The starting design is an 87-residue helical minibinder, and its target is a putative Fis-like DNA-binding protein from Gammaproteobacteria.

Target: MESPEMRKPELTLAQADSRDTLRNCVRRSLNDFFRNLDGENVSELYDTVLAEMEIPLLEKVLEYTRGNQTRAAEMLGLNRGTLRKKLKQYGLL

Starting design: SKKEEEEVEVMVEYVLVAALQIGGPTQAREQVVSMIKSPSMVRKLIEKLEELKKEYEKKKDPRSKLAVLQLRIFIKNFKRLLKEMEA

Predicted starting complex, target first:
């Protein structure tokens, strides 16, 4: 409804950056996660957060390259074998 | 009631979506609390979340382990709420 395109963005680069940067999105999500932890112990958080970031990265690059894994690997700075291992690990193959 | 059961299923979905990701539990809890109309709904919600937790406990991937952790937290919070409603 009253959505992003309603406007005209008078937002400066600094104002936009504070809310929508990838780093700030991760910070907000983790702040909410830790705030709600309620004394529980967590393990494997590193791998969990890494997967949450890698999956959309791989999906979007594959979408952009229309499934061309060689081109995707070049864009990601990964060798093709590494890319294939990650795709298999996340069930994207 | 059938209507009450349908509303509880929506609550379960809000909780599960939040439990499967980093971030969002505050918003999901607030949304679910706004839908609660009776202690009976909270009891049904807790029961269904316990069932979901058992299903995710069978899985070994990091996302499922995260869901188990967060479902446990949600269940704890809803049990506190139920206790307060019945006190």
């Amino acid at each position: 409804m009253e959505s992003p395109e309603m406007r005209k963005p008078e937002l400066t680069l600094a104002q936009a950056d504070s809310r929508d940067t990838l780093r700030n999105c991760v910070r907000r999500s983790l702040n909410d996660f830790f705030r709600n932890l309620d004394g529980e112990n967590v393990s494997e958080l590193y791998d969990t957060v890494l997967a949450e970031m890698e999956i959309p990265l791989l999906e979007k690059v594959l979408e952009y390259t229309r499934g061309n894994q060689t081109r995707a690997a070049e864009m990601l700075g990964l060798n093709r074998g590494t890319l294939r291992k990650k795709l298999k690990q996340y069930g994207l193959l | 009631s059938k209507k009450e059961e349908e509303e509880v299923e929506v609550m379960v979905e809000y909780v599960l979506v939040a439990a499967l990701q980093i971030g969002g539990p505050t918003q999901a809890r607030e949304q679910v609390v706004s839908m609660i109309k009776s202690p009976s709904m909270v009891r049904k919600l807790i029961e269904k979340l316990e069932e979901l937790k058992k299903e995710y406990e069978k899985k070994k991937d990091p996302r499922s382990k995260l869901a188990v952790l967060q479902l446990r937290i949600f269940i704890k919070n809803f049990k506190r709420l139920l206790k307060e409603m019945e006190a």

The binder rests its loop residue Ile22 against target Ser29, Leu30, Phe33 and Val49, while its second helix hydrogen-bonds to target Asp32 and Asn36. Its fourth helix sets Leu66, Leu69 and Gln70 around target Phe33, and pairs Arg72, Lys76 and Arg80 with the acidic target loop carrying Asp38 and Glu40. All structures and binding outcomes here are computed, and none has been measured.

## Variant 1

Q: Do Gln21 to Leu, Leu66 to Phe and Leu69 to Pro compromise binding relative to the starting design?

A: Yes, predicted binding falls sharply, and no reliable bound arrangement emerges. Both original leucines touch target Phe33. Proline probably disrupts the fourth helix, though its effect isn't isolated. The start remains the working design, meaning the best so far.

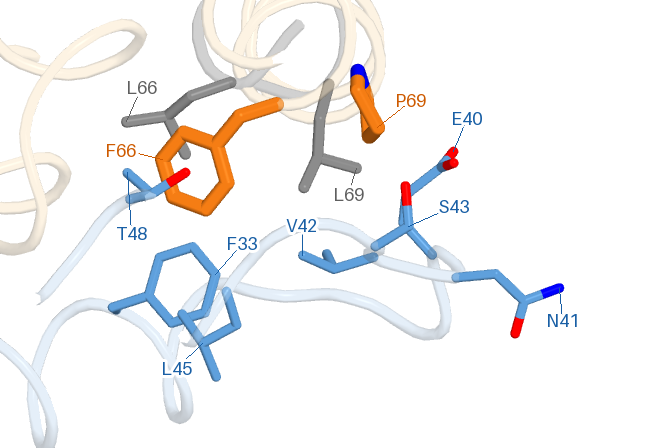
Leu66 to Phe and Leu69 to Pro near target Phe33, Val42 and Thr48, with old side chains gray, new ones orange and target residues blue. The close-ups each come from a single predicted structure, whose polar contacts are dashed; the text counts only contacts that most of the models share.

## Variant 2

Q: Is the variant with Pro25 to Met and Ile73 to Ala a poorer binder than the working design?

A: No, it is predicted to bind better, and both substitutions carry forward. Met25 keeps proline's contact with target Asn36 and adds a backbone hydrogen bond to target Asp32, plausibly through the amide hydrogen that proline lacks. Ala73 only grazes target Leu37 and Glu40, where isoleucine rested, but binder Leu69 now reaches that Leu37. The smaller side chain may let the helix settle closer.

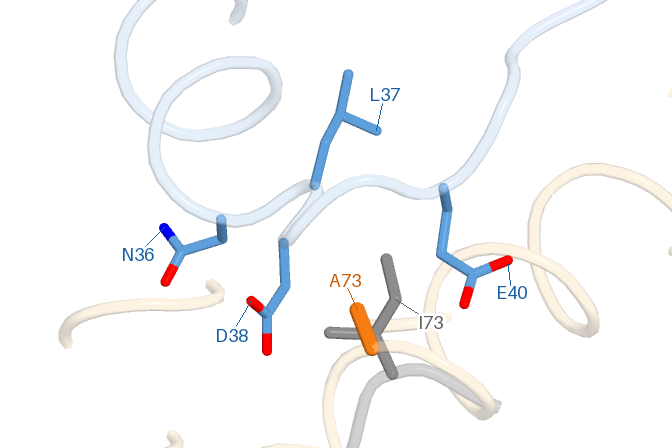
Ile73 to Ala beside target Leu37 and Glu40.

## Variant 3

Q: Where do Val10 to Glu, Arg29 to Lys and Asn77 to Lys leave the binder relative to the working design?

A: Ahead in predicted binding, so all three stay. Binder Lys29 keeps arginine's hydrogen bond to target Asn36 and also lies against it. Position 10 has no steady target contact, and position 77 still only skims target Asp38. Lys77 may suit that acidic neighborhood, but the contacts explain little.

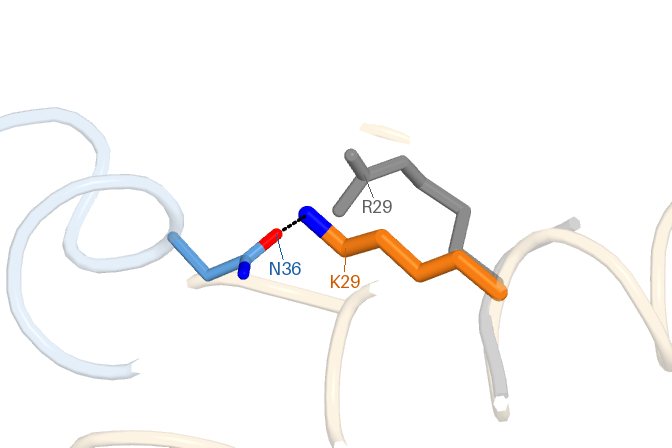
Arg29 to Lys beside target Asn36.

## Variant 4

Q: Do Thr26 to Asp, Leu69 to Ile and Arg72 to Lys compromise binding?

A: No, predicted binding roughly matches the working design, which stays unchanged. Asp26 gains a salt bridge to target Arg35 but sits near the like-charged target Asp32. Ile69 keeps only target Val42 among leucine's partners, and Lys72 loses the salt bridge to target Glu40. Gains and losses may cancel.

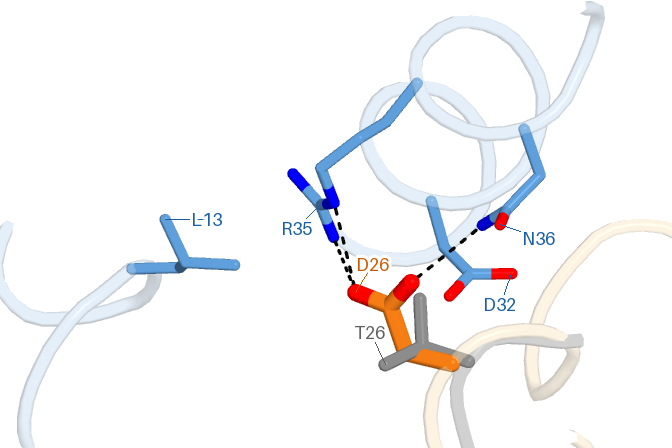
Thr26 to Asp among target Asp32, Arg35 and Asn36.

## Variant 5

Q: Do Met25 to Asn and Gln70 to Arg make a poorer binder?

A: Yes, a far poorer one in the prediction. Asn25 preserves methionine's contacts, and Arg70 stays on target Phe33 while adding a hydrogen bond to the backbone of target Asn36. However, binder Lys29 loses target Asn36 and binder Leu69 loses target Leu37, suggesting that the new bond costs existing contacts.

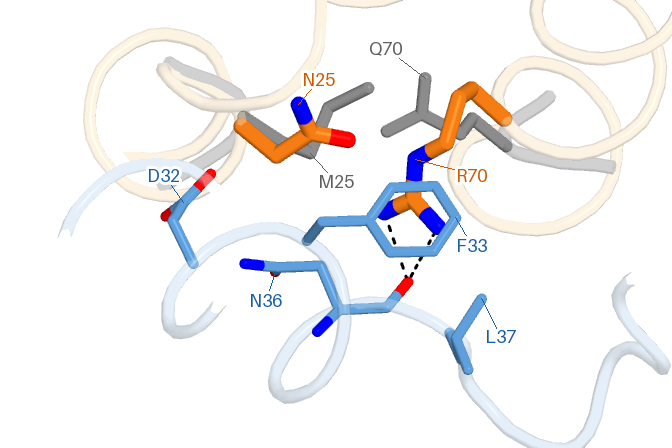
Met25 to Asn and Gln70 to Arg near target Asp32, Phe33 and Asn36.

## Variant 6

Q: Where does the variant with Pro62 to Met, Arg72 to Gln and Lys76 to Tyr stand?

A: Far behind the working design in modelled binding. Met62 finds target Asp47, but both salt bridges to target Glu40 vanish, along with the hydrogen bond to target Asp38. Removing positive charge opposite this acidic loop is the likely cost.

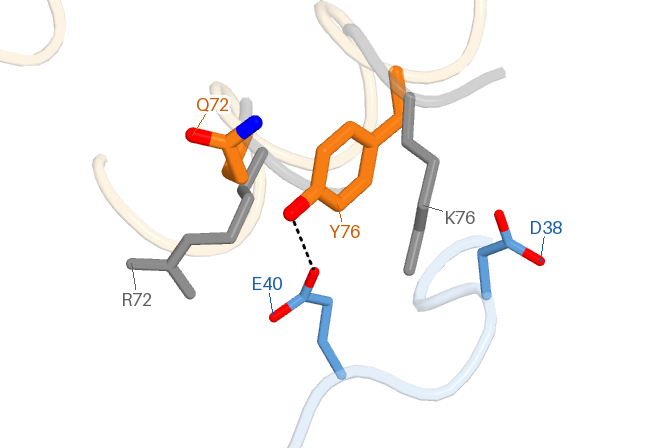
Lys76 to Tyr and Arg72 to Gln opposite target Asp38 and Glu40.

## Variant 7

Q: Do Val15 to Ala, Pro62 to Asn and Val68 to Ala compromise binding?

A: No, predicted binding improves, and this becomes the working design. Asn62 rests against target Glu44, which proline only brushed. Positions 15 and 68 make no steady target contact before or after, so any contribution from them is probably indirect.

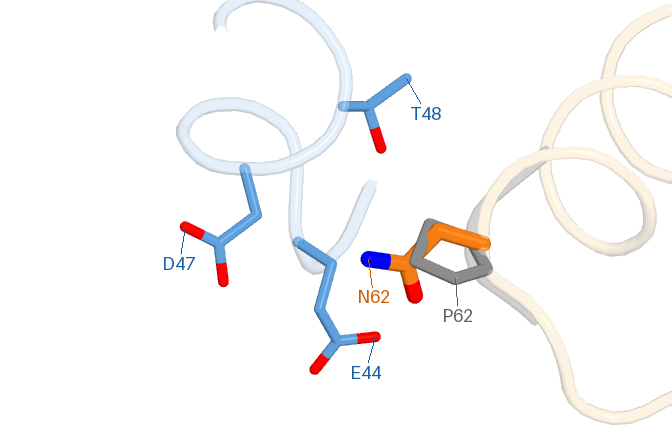
Pro62 to Asn near target Glu44, Asp47 and Thr48.

## Variant 8

Q: Is the variant with Gly23 to Asn, Lys29 to Gln and Lys65 to Arg a poorer binder?

A: Yes, it is expected to be much poorer. Asn23 gains a hydrogen bond to target Ser29, Gln29 keeps the one to target Asn36, and Arg65 forms a salt bridge with target Glu44. Yet binder Ile22 loses target Ser29, Leu30 and Val49. The loop may need glycine's flexibility to seat that isoleucine.

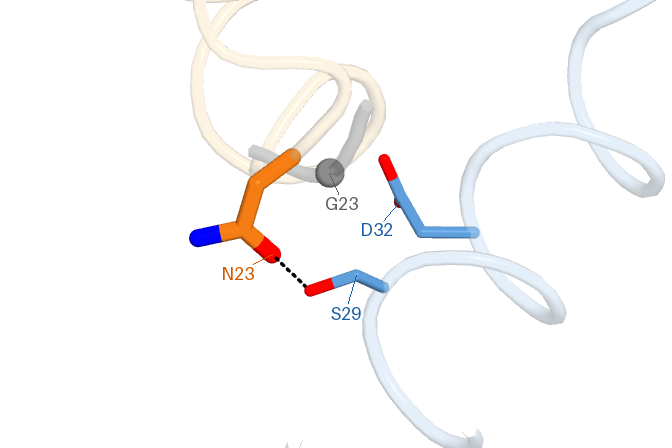
Gly23 to Asn beside target Ser29 and Asp32.

## Variant 9

Q: Where do Asn62 to Gln, Lys65 to Glu and Arg80 to Lys place the binder?

A: Behind the working design, by prediction. Position 62 trades target Glu44 for target Asp47, and binder Leu69 loses target Leu37, while Lys80 keeps the salt bridge to target Asp38. Glu65 makes no steady contact, though its charge may be unwelcome near this acidic surface.

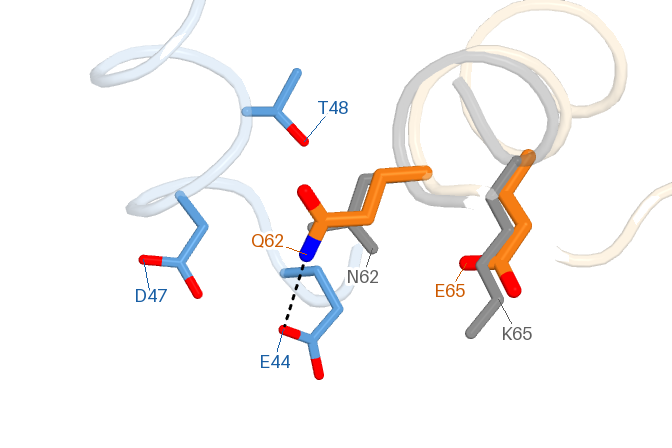
Asn62 to Gln and Lys65 to Glu near target Glu44 and Asp47.

## Variant 10

Q: Do Met25 to Glu, Leu66 to Trp and Arg72 to Lys compromise binding?

A: Yes, severely in the prediction, which cannot place the binder with confidence. Glutamate may repel target Asp32, and tryptophan may be too large for leucine's spot against target Phe33. Without dependable contacts, both ideas are guesses.

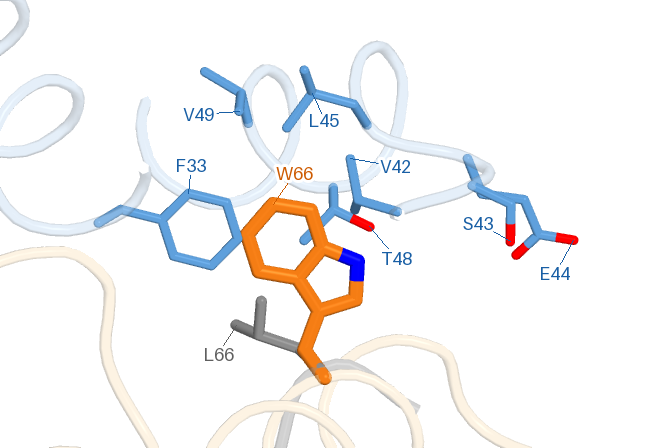
Leu66 to Trp near target Phe33, Val42 and Thr48.

## Variant 11

Q: Do Ile22 to Val, Met25 to Phe and Leu69 to Met make a poorer binder?

A: Yes, computed binding is poorer. Phe25 keeps methionine's contacts, but the shorter Val22 misses target Val49, and Met69 loses target Val42. Binder Lys29 also drops its hydrogen bond to target Asn36. Shape seems to matter even when the side chains stay hydrophobic.

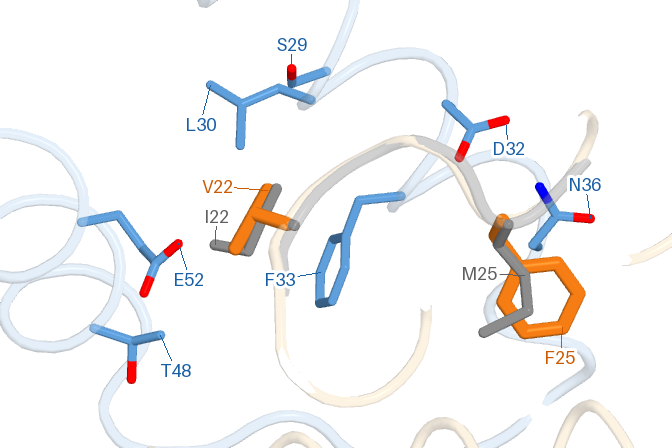
Ile22 to Val and Met25 to Phe near target Leu30, Phe33 and Asn36.

## Variant 12

Q: Where does the variant with Lys65 to Phe, Gln70 to Glu and Ala73 to Leu stand?

A: Far behind in predicted binding. Phe65 finds no steady partner, and Glu70 puts a charge against the nonpolar target Phe33. Leu73 touches target Glu40 as well as Leu37, while binder Leu69 loses that Leu37, which hints at crowding.

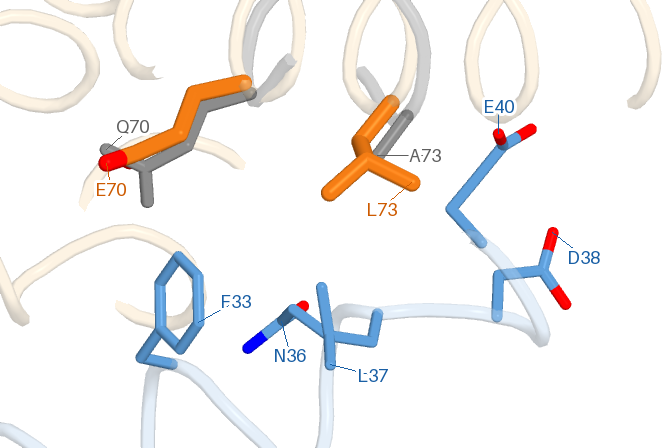
Ala73 to Leu and Gln70 to Glu near target Phe33, Leu37 and Glu40.

## Variant 13

Q: Do Ile22 to Val, Gly24 to Asp and Met25 to Leu compromise binding?

A: Yes, the predicted loss is large, and the binder's position becomes uncertain. The backbone of Gly24 normally hydrogen-bonds to target Asp32, so aspartate here could bring like charges together or strain the loop. Valine's shorter reach may add to the cost.

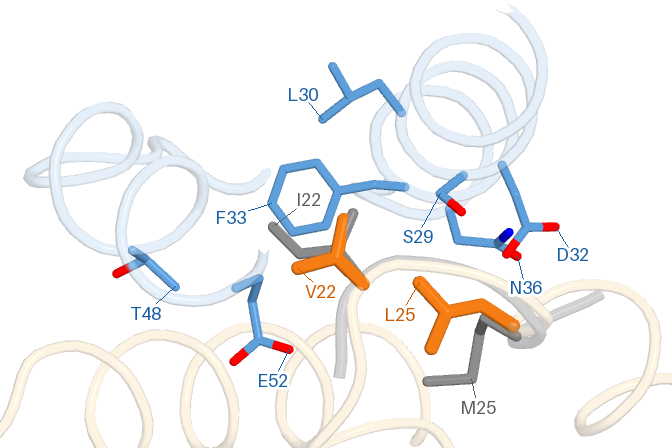
Ile22 to Val and Met25 to Leu near target Leu30, Asp32 and Phe33.

## Variant 14

Q: Is the variant with Met25 to Gln, Asn62 to Pro and Ala73 to Ile a poorer binder?

A: Yes, it is modelled as poorer. Gln25 retains methionine's contacts, but Pro62 only skims target Glu44. Ile73 touches more of the target than alanine does, yet binder Leu69 loses target Phe33 and Leu37. Bulk at position 73 again seems to displace a neighbor.

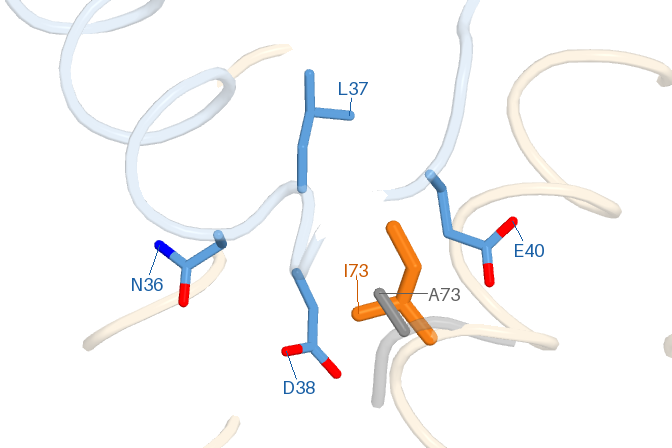
Ala73 to Ile beside target Asn36, Leu37 and Glu40.

## Variant 15

Q: Where do Gly23 to Gln, Arg72 to Lys and Ala73 to Glu leave the binder?

A: Far behind in the prediction, with no trustworthy placement on the target. Glu73 would bring negative charge beside target Leu37 and its acidic neighbors. Losing the loop glycine, or arginine's pairing with target Glu40, could also contribute.

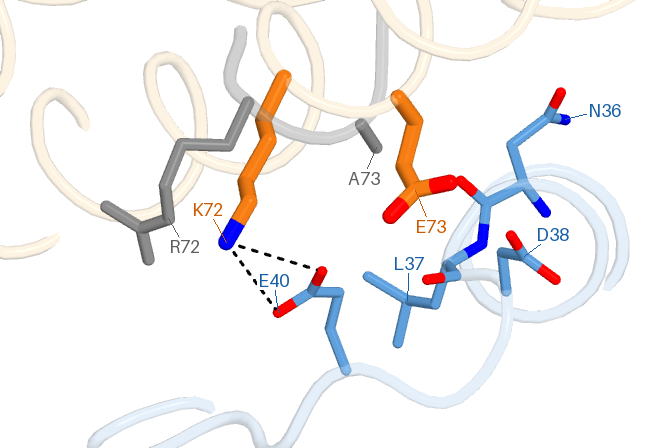
Ala73 to Glu and Arg72 to Lys near target Leu37, Asp38 and Glu40.

## Variant 16

Q: Do Gly24 to Thr and Lys76 to Pro compromise binding?

A: Yes, computed binding drops steeply. Thr24 keeps the backbone bond to target Asp32, but Pro76 gives up lysine's hydrogen bond to target Asp38 and salt bridge to target Glu40. Binder Ile22, Asn62 and Leu69 also lose contacts, perhaps because the helix or loop distorts.

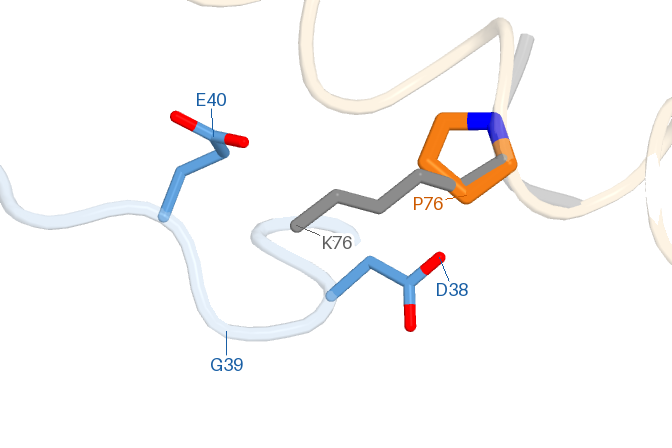
Lys76 to Pro beside target Asp38, Gly39 and Glu40.

## Variant 17

Q: Do Lys29 to Glu, Leu66 to Glu and Arg80 to Lys make a poorer binder?

A: Yes, far poorer by prediction, and no convincing complex emerges. The original residues meet target Asn36, Phe33 and Asp38, respectively. The acidic target surface probably repels the added glutamates, and Glu66 also replaces a hydrophobic partner for target Phe33.

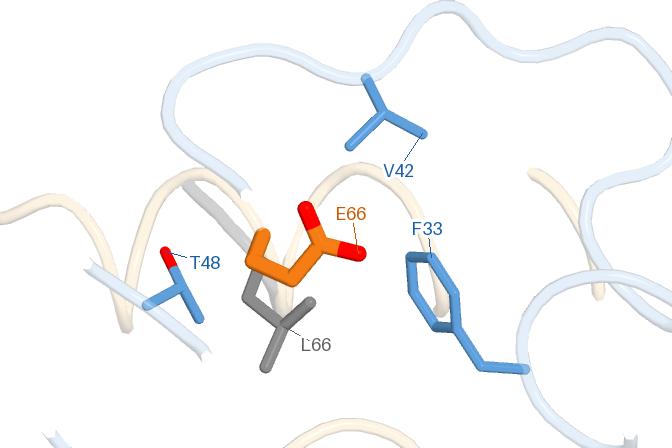
Leu66 to Glu, laid onto the working design's pose, near target Phe33, Val42 and Thr48.

## Variant 18

Q: Where does the variant with Leu69 to Asp and Gln70 to Met stand?

A: Far behind in expected binding. Met70 still touches target Phe33. Asp69 keeps target Val42 and hydrogen-bonds to the backbone of target Ser43, but abandons target Phe33, Leu37 and Glu40. A polar bond apparently cannot replace leucine's hydrophobic fit.

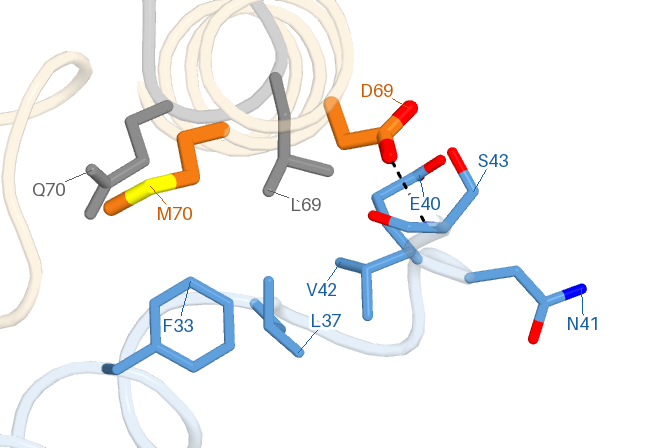
Leu69 to Asp and Gln70 to Met near target Phe33, Leu37, Val42 and Ser43.

## The resulting design

Variant 7 is the overall best, with a confidently modelled interface and far better predicted binding than the start. It carries Val10 to Glu, Val15 to Ala, Pro25 to Met, Arg29 to Lys, Pro62 to Asn, Val68 to Ala, Ile73 to Ala and Asn77 to Lys.

Final design: SKKEEEEVEEMVEYALVAALQIGGMTQAKEQVVSMIKSPSMVRKLIEKLEELKKEYEKKKDNRSKLAALQLRAFIKKFKRLLKEMEA

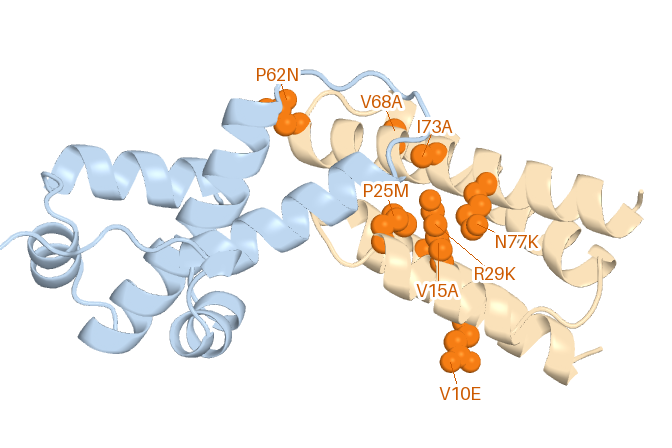
The whole final complex, with the target pale blue, the binder pale orange and side chains that differ from the start as orange spheres.

## What this target wants

Every variant combines substitutions, so lessons about single positions are inferences. The predictions favor well-fitted aliphatic side chains around target Phe33: binder Ile22, Leu66 and Leu69, with neutral Gln70 alongside. A small Ala73 appears to leave room for Leu69 to reach target Leu37.

Around that core, they favor glycines at binder positions 23 and 24, backbone hydrogen bonds from positions 24 to 26 to target Asp32, and hydrogen bonds from Thr26 and Lys29 to target Asn36. Binder Asn62 rests on target Glu44, and positive Arg72, Lys76 and Arg80 complement target Asp38 and Glu40.

The predictions disfavor proline within the fourth helix at 69 or 76, bulkier residues at 66 or 73, acidic side chains facing the hydrophobic patch or acidic loop, and new polar contacts gained at the expense of Ile22's or Leu69's fit.